Fitting a nanobody to a histidine phosphatase family protein

A surface that mixes exposed hydrophobic side chains with charged ones poses two problems at once. A binder must shield the nonpolar groups from water while finding partners for any charges it buries. The site studied here, on a histidine phosphatase family protein from Acidimicrobiales, was of this kind, with tryptophan, phenylalanine and aliphatic residues lying among arginines and aspartates. All structures and binding changes described below were computational predictions rather than experimental observations.

Target sequence: MVEPRYMPRSTMLHLVRHADAGSRTAWVGNDFERPLDEHGRLQAEAIGAALASRPVRRILSSPYVRCVDTVVPLGRILDLPVETCDELAEGSYVNSAFELLGSLASAEGDAVLCSHGDVIPGLLWVLDRYGLDIGELGRCKKGSIWELEVRDGRIVGAAYRHPRTFGA

Starting nanobody sequence: QVQLQESGGGLVQAGGSLRLSCAGSGRGISLAGMAWFRQAPGKEREFVSSIRFSDGKTVYRDSVKGRFTIARDNAANAVYLQMNSLKPEDTAVYYCAALSETTPDMYWGQGTQVTVSS

Backbone model:
């Protein structure tokens, strides 16, 4: 089996798990404000470079600092704002994030959604229930990207990109 | 409303086994599947395993494949997570989750502590 590398002409939704942010136990302060660590900042730059060639129209993020900062480099490259969305926050109910995904699947162009290791697998689990072949939805490394293919306003495919595949 | 109750957590030595249970309650509950997530000290909550009720398809995170088994108990409307060959890295609060069959609603349990000592 050749490693799948889609060269899609179709719309894609990109689920990005925030990059490395160090240890929660070692952080002094509100977890909402825990920043990317040095490796995480390099991952954020790599994510920006990896997605810059896509026709991204919107960049959405959990309001957690580590999520926002993961996609700031992409926003800089594309001259797009990072829009914060509570639906993508850690601990949010997956149904709200799923409705957001649906609205973006109906819209024109690619969207980037940066979120957490509970929300992203939850979304994939919902998609798996609706018949989408997710493969191994258990993969969700920090700095990774799940690529969701959209056709006719519906999500029809999913592929995982490990951070190492784009230098993160 | 779906209420989820986890049980079976505890302290175990490395190499040992535990079985976690999660039972969903509520009249006329129609669930599409159930899953386990965990949150280790100093880490974010992460997916562990899931089972889809329509066909029994199971999914596991890579680090637990071959050691953990998720299974449905049709008679008890519950799922189990059999955890074998436990490692200190498996120490976490384990959360049960359930997915509604008819809506994208996801329900969470309160969590059960698993501690694996060396």
């Amino acid at each position: 089996m050749v490693e799948p590398r889609y060269m899609p002409r179709s719309t894609m939704l990109h689920l990005v798990r925030h990059a490395d942010a160090g240890s929660r136990t070692a952080w002094v302060g509100n977890d909402f404000e825990r920043p990317l660590d040095e490796h995480g900042r390099l991952q954020a730059e790599a994510i920006g470079a990896a997605l810059a060639s896509r026709p991204v129209r919107r960049i959405l993020s959990s309001p957690y600092v580590r999520c926002v900062d993961t996609v700031v480099p992409l926003g800089r490259i594309l001259d797009l704002p990072v829009e914060t969305c509570d639906e993508l926050a850690e601990g949010s109910y997956v149904n709200s994030a799923f409705e957001l995904l649906g609205s973006l699947a109906s819209a024109e162009g690619d969207a980037v959604l940066c979120s957490h290791g509970d929300v992203i697998p939850g979304l994939l689990w919902v998609l798996d229930r609706y018949g989408l072949d997710i493969g191994e939805l258990g993969r969700c490394k920090k700095g990774s990207i799940w690529e969701l293919e959209v056709r006719d306003g519906r999500i029809v495919g999913a592929a995982y990109r490990h951070p190492r595949t784009f230098g993160a | 409303q779906v209420q989820l109750q986890e049980s079976g957590g505890g302290l175990v030595q490395a190499g040992g086994s535990l079985r976690l249970s999660c039972a969903g309650s509520g009249r006329g509950i129609s669930l599409a599947g159930m899953a386990w997530f965990r949150q280790a000290p100093g880490k974010e909550r992460e997916f562990v395993s899931s089972i889809r009720f329509s066909d029994g398809k199971t999914v596991y995170r890579d680090s637990v494949k071959g050691r953990f088994t998720i299974a449905r108990d049709n008679a008890a409307n519950a799922v189990y997570l059999q955890m074998n060959s436990l490692k200190p890295e498996d120490t976490a609060v384990y959360y049960c989750a359930a997915l509604s069959e008819t809506t994208p609603d996801m329900y969470w349990g309160q969590g059960t502590q698993v501690t694996v000592s060396s």

Residues are numbered sequentially along each chain, not by an antibody scheme. In the starting model, nanobody residues A35, L99 and M106 gathered around target W125, on a helix. The backbone of the third binding loop, CDR3, hydrogen-bonded to target R129, while R52 and K57 of CDR2 paired with target D128. Framework residue E44 reached a cluster of target arginines. Each mutant was made from and compared with the working design, initially this starting sequence.

1. L99H, in CDR3, was predicted to be deleterious. The leucine had rested against target W125, V126 and R129, whereas the histidine mutant could not be placed reliably on the target. A polar, rigid ring may have suited this largely nonpolar spot poorly, but there were no dependable new contacts to confirm that.

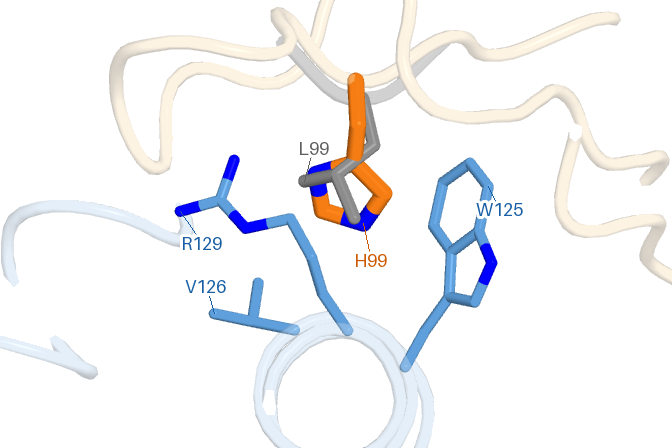
L99H beside target W125, V126 and R129, with the old side chain in gray, the new one in orange and target residues in blue. Throughout, dashed lines are the polar contacts of just the one model drawn; the text goes by what most predictions agree on, which may be fewer bonds.

2. E101D left the modelled interaction essentially unchanged. Glutamate and aspartate at this CDR3 position both hydrogen-bonded to target R129 through the backbone, which probably explains why shortening the side chain mattered so little. The working design kept its glutamate.

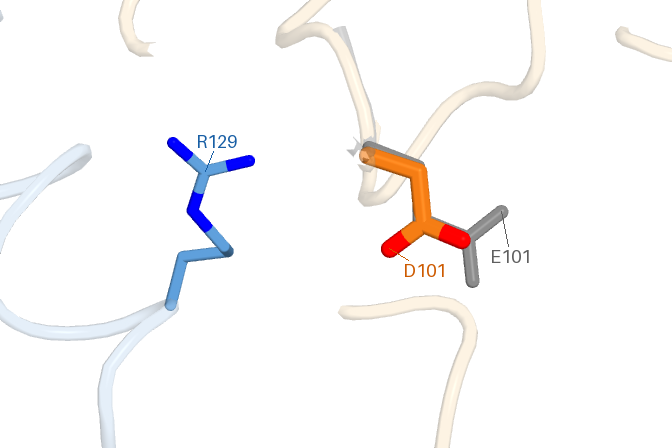
E101D shown with target R129.

3. P104T, also in CDR3, was predicted to be neutral and was not adopted. Threonine lay against target N95 and F98, as proline had. A compact side chain appeared sufficient here, even without the backbone restraint of the proline ring.

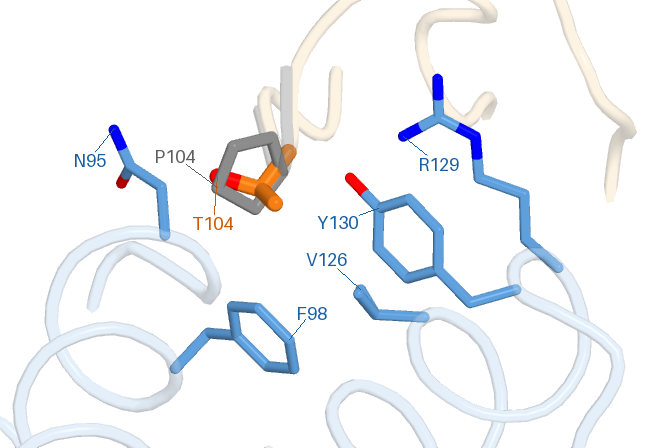
P104T with target N95, F98, V126, R129 and Y130.

4. S50F, in CDR2, ranked level with the working design. Serine had only grazed target W125, while phenylalanine lay against both W125 and L137, and nanobody P104 gained contact with target V126. However, hydrogen bonds were lost from nanobody R52 to the target D128 backbone and from nanobody D105 to target N95. The extra nonpolar contact may have been offset by these polar losses, and serine stayed.

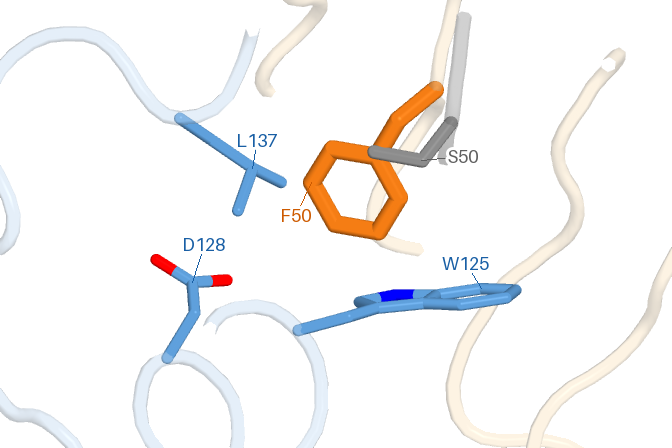
S50F near target W125, D128 and L137.

5. E101R reversed a charge in CDR3 and was predicted to be neutral. The backbone hydrogen bond to target R129 gave way to a marginal contact with that residue. Together with E101D, this suggested that neither the charge at position 101 nor its hydrogen bond was decisive.

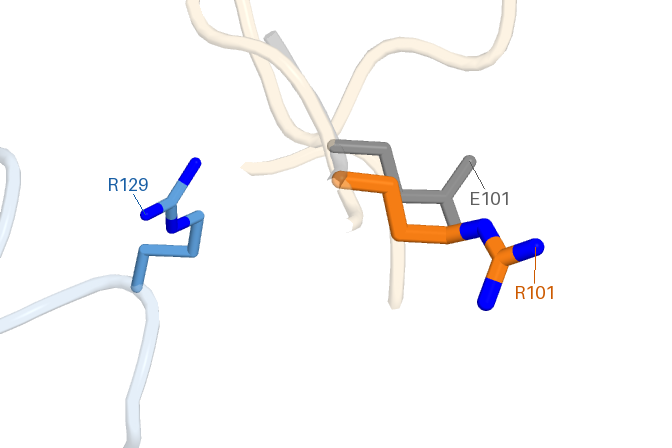
E101R alongside target R129.

6. With A98V, the modelled interaction became neither stronger nor weaker. Alanine and valine at this CDR3 position each only skimmed target W125, so the added methyl groups apparently found little target surface to cover. The edit was set aside.

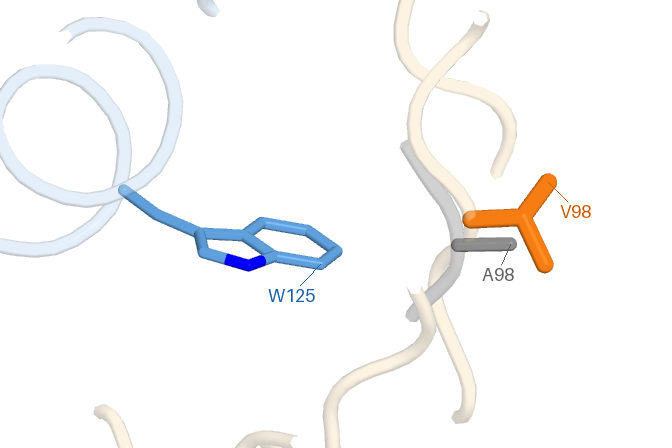
A98V next to target W125.

7. M106F, in CDR3, was expected to bind about as well as the working design. Phenylalanine met target V94, G122 and W125, just as methionine had. This nonpolar patch seemed to accept an aromatic ring without rewarding it, and methionine remained.

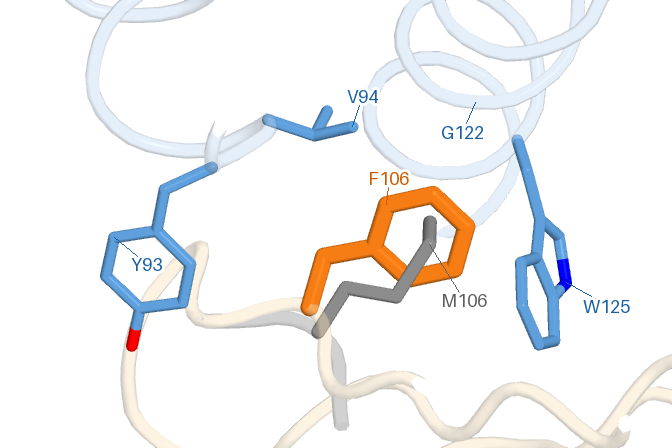
M106F among target Y93, V94, G122 and W125.

8. A35Y, in CDR1, ranked lower. Alanine had sat directly against target W125, and with tyrosine no trustworthy arrangement of the complex emerged. The likely reason was steric, since a space fitted by a methyl group would not readily hold a phenol ring.

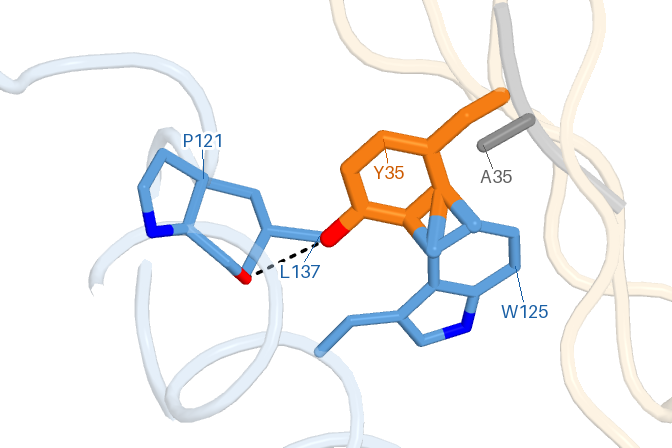
A35Y with target P121, W125 and L137.

9. A97Y, at the base of CDR3, was predicted to be strongly deleterious. The alanine had made only light contact with target W125, yet its replacement left the binding geometry uncertain. Light contact need not imply spare room, and tyrosine may have crowded either the target or the nanobody's own loop.

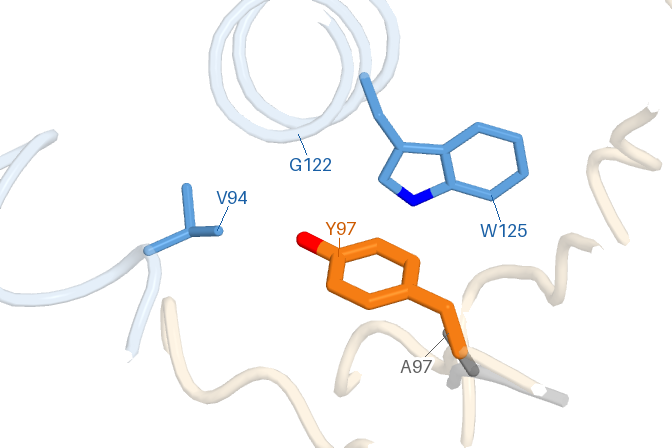
A97Y near target V94, G122 and W125.

10. M106I made the modelled interaction stronger and entered the working design. Isoleucine kept methionine's contacts with target V94, G122 and W125. Nearby, nanobody P104 gained contact with target V126, and nanobody D105 switched its hydrogen bond from target N95 to Y93. Because phenylalanine had brought no gain, shape probably mattered more than hydrophobicity alone, with the branched, less flexible isoleucine perhaps seating the loop better.

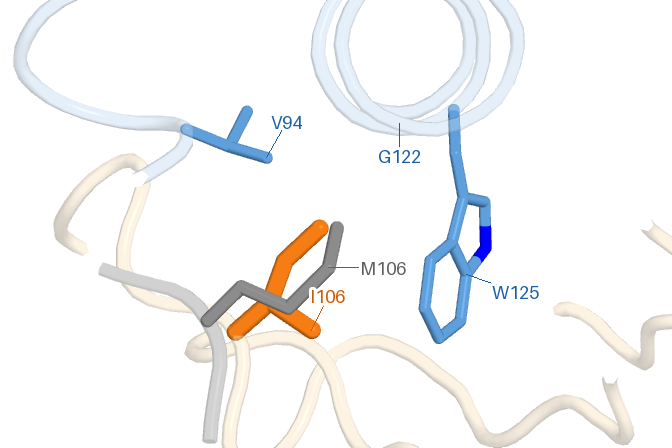
M106I beside target V94, G122 and W125.

11. A97Q gave a mutant expected to be a much weaker binder. In the updated working design the alanine sat against target W125, but glutamine yielded no reliable bound structure. An aromatic and a flexible polar replacement had now both fared badly, which pointed to size as their shared problem.

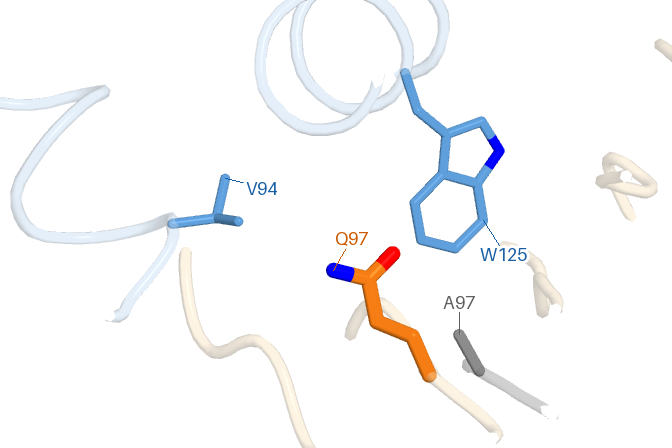
A97Q shown with target V94 and W125.

12. L99G was predicted to be beneficial and was carried forward. Leucine's contacts with target W125, V126 and R129 dwindled to a slight touch on W125 and R129, and nanobody E101 lost its backbone hydrogen bond to target R129. In exchange, nanobody S50 settled against target W125, nanobody K57 formed a salt bridge with target D133, and nanobody E44 hydrogen-bonded to the backbone of target G117. Removing the side chain may have let the wider surface fit more closely, a relief that the bulky histidine could not have offered.

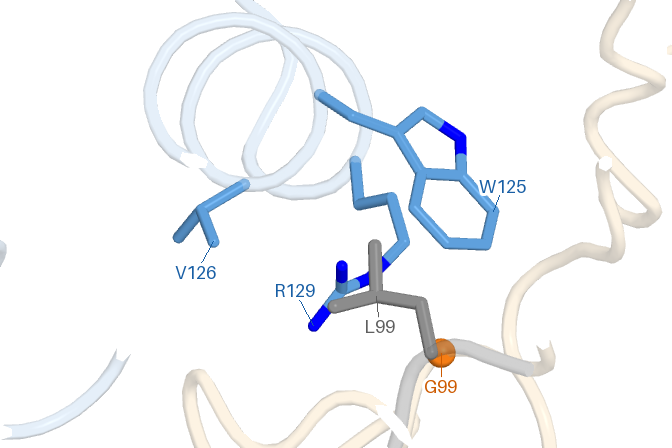
L99G with target W125, V126 and R129.

13. S100A made no appreciable difference to the ranking. This CDR3 residue hydrogen-bonded to target R129 through its main chain, and alanine did the same. The serine hydroxyl therefore seemed dispensable, although the working design retained it.

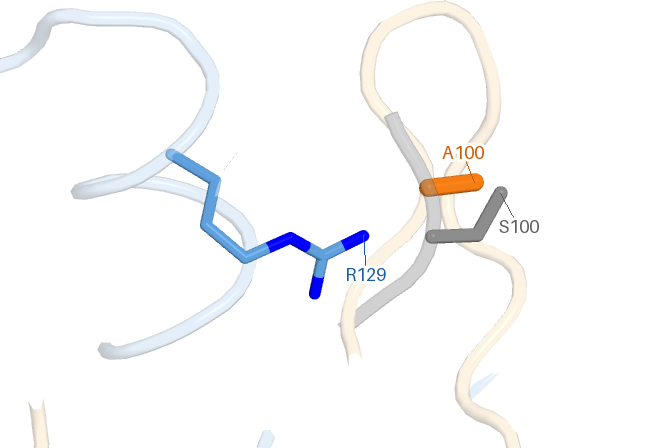
S100A next to target R129.

14. I106V weakened the modelled interaction, so isoleucine stayed. Valine still met target V94 and W125 but no longer reached G122. Contacts also disappeared between nanobody P104 and target V126, and between nanobody D62 and target R139. Valine shares isoleucine's branching but is one carbon smaller, suggesting that this position needed reach as well as shape.

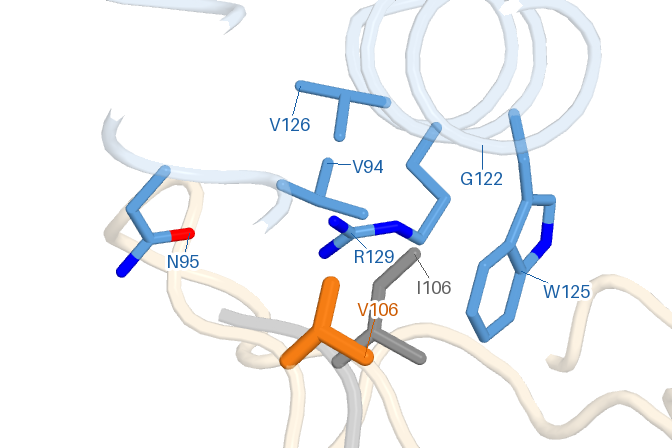
I106V among target V94, N95, G122, W125, V126 and R129.

15. A98Y was predicted to be neutral and was not retained. Tyrosine, like alanine, scarcely met target W125. Elsewhere, nanobody E44 gained a salt bridge to target R24, while a main-chain hydrogen bond between nanobody R45 and target D118 was lost. Tolerance of both valine and tyrosine implied that this side chain, unlike its neighbor at 97, pointed away from the crowded part of the interface.

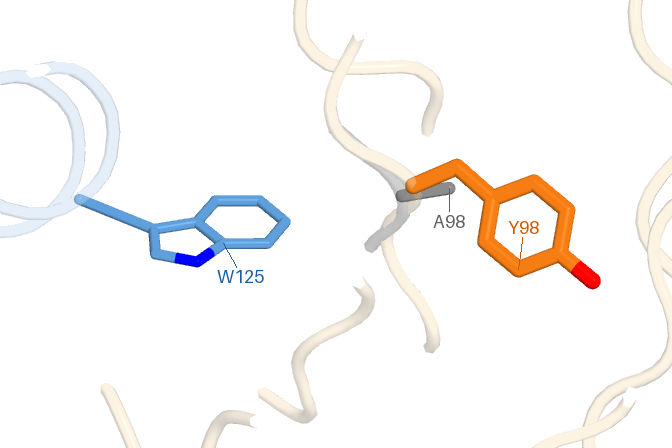
A98Y alongside target W125.

16. P104Y ranked far lower than the working design. Tyrosine preserved proline's contacts with target N95 and F98 but exchanged V126 for Y130. Nanobody T103 lost its backbone hydrogen bond to target R129, and nanobody R52 came to lie against that arginine. Since threonine had been tolerated earlier, the penalty more plausibly came from a large ring disturbing the loop than from the loss of proline itself.

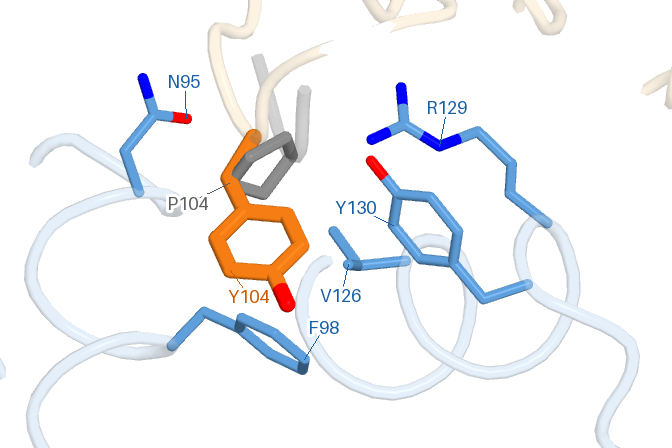
P104Y near target N95, F98, V126, R129 and Y130.

17. For G33Y, in CDR1, the prediction was a much weaker interaction. Glycine had lain just within reach of target W125, and the mutant could not be positioned with any certainty. Tyrosine may have been too large for the space, or the loop may have needed a backbone conformation that favors glycine.

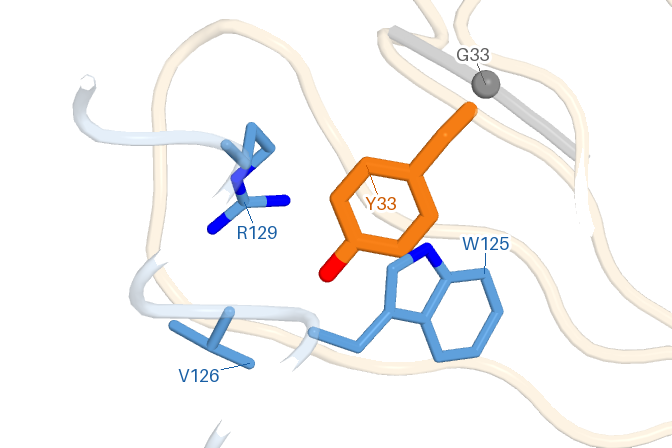
G33Y beside target W125, V126 and R129.

18. G56D, in CDR2, was predicted to be strongly beneficial and was adopted. Neither glycine nor aspartate made a persistent contact with the target. The changes elsewhere were all losses: nanobody A32 and F47 parted from target R129 and P121, respectively, and nanobody R45 lost its main-chain hydrogen bond to target D118. The contacts thus did not explain the gain. An effect on loop conformation or longer-range electrostatics was possible but untested.

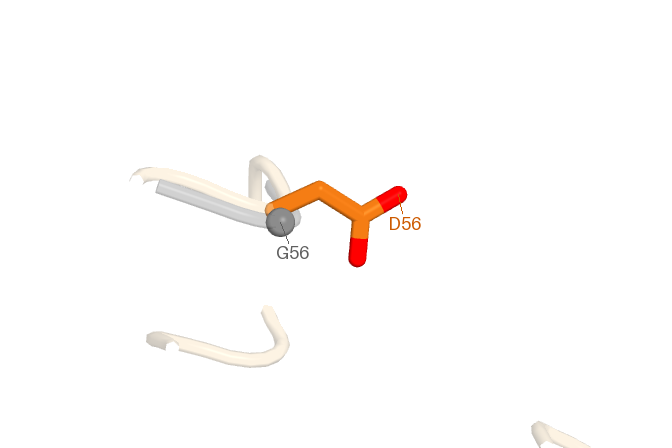
G56D, with no target residue close enough to be drawn.

The best design overall carried G56D/L99G/M106I. It ranked far higher than the starting nanobody, and its interface was predicted with confidence.

Final nanobody sequence: QVQLQESGGGLVQAGGSLRLSCAGSGRGISLAGMAWFRQAPGKEREFVSSIRFSDDKTVYRDSVKGRFTIARDNAANAVYLQMNSLKPEDTAVYYCAAGSETTPDIYWGQGTQVTVSS

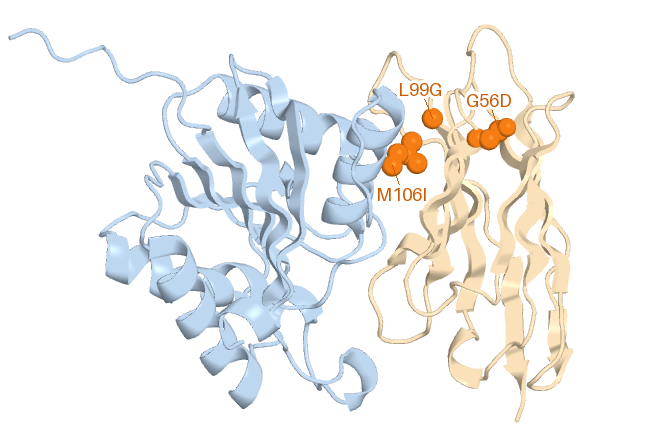
The whole final complex, with the target in pale blue, the nanobody in pale orange and side chains that differ from the start as orange spheres.

The predictions favored a binder that left room for target W125 and lined that space with small side chains, namely nanobody A35, S50 and A97. Glycine was preferred at nearby position 99. At 106, isoleucine was the best of the residues tried, covering target V94 and W125, while a compact residue at 104 suited the surface formed by target N95, F98 and V126. Nanobody F47 and V59 extended the nonpolar contact to target L137.

Around this core, the favored design matched the target's charges. Nanobody E44 paired with target R17 and R66, nanobody R52 and K57 paired with target D128, and K57 also reached target D133, although none of these positions was edited to test its contribution. Target R129 was held by the CDR3 backbone at positions 100, 103 and 105. Aspartate was strongly preferred to glycine at nanobody position 56 despite lacking a steady partner, whereas the substitutions tried at 98, 100 and 101 mattered little.

The choices to avoid in the nanobody, according to the predictions, were tyrosine at 33, 35, 97 or 104, glutamine at 97, histidine at 99 and shortening isoleucine 106 to valine. Around target W125, the models favored a close fit of small and aliphatic residues over added bulk.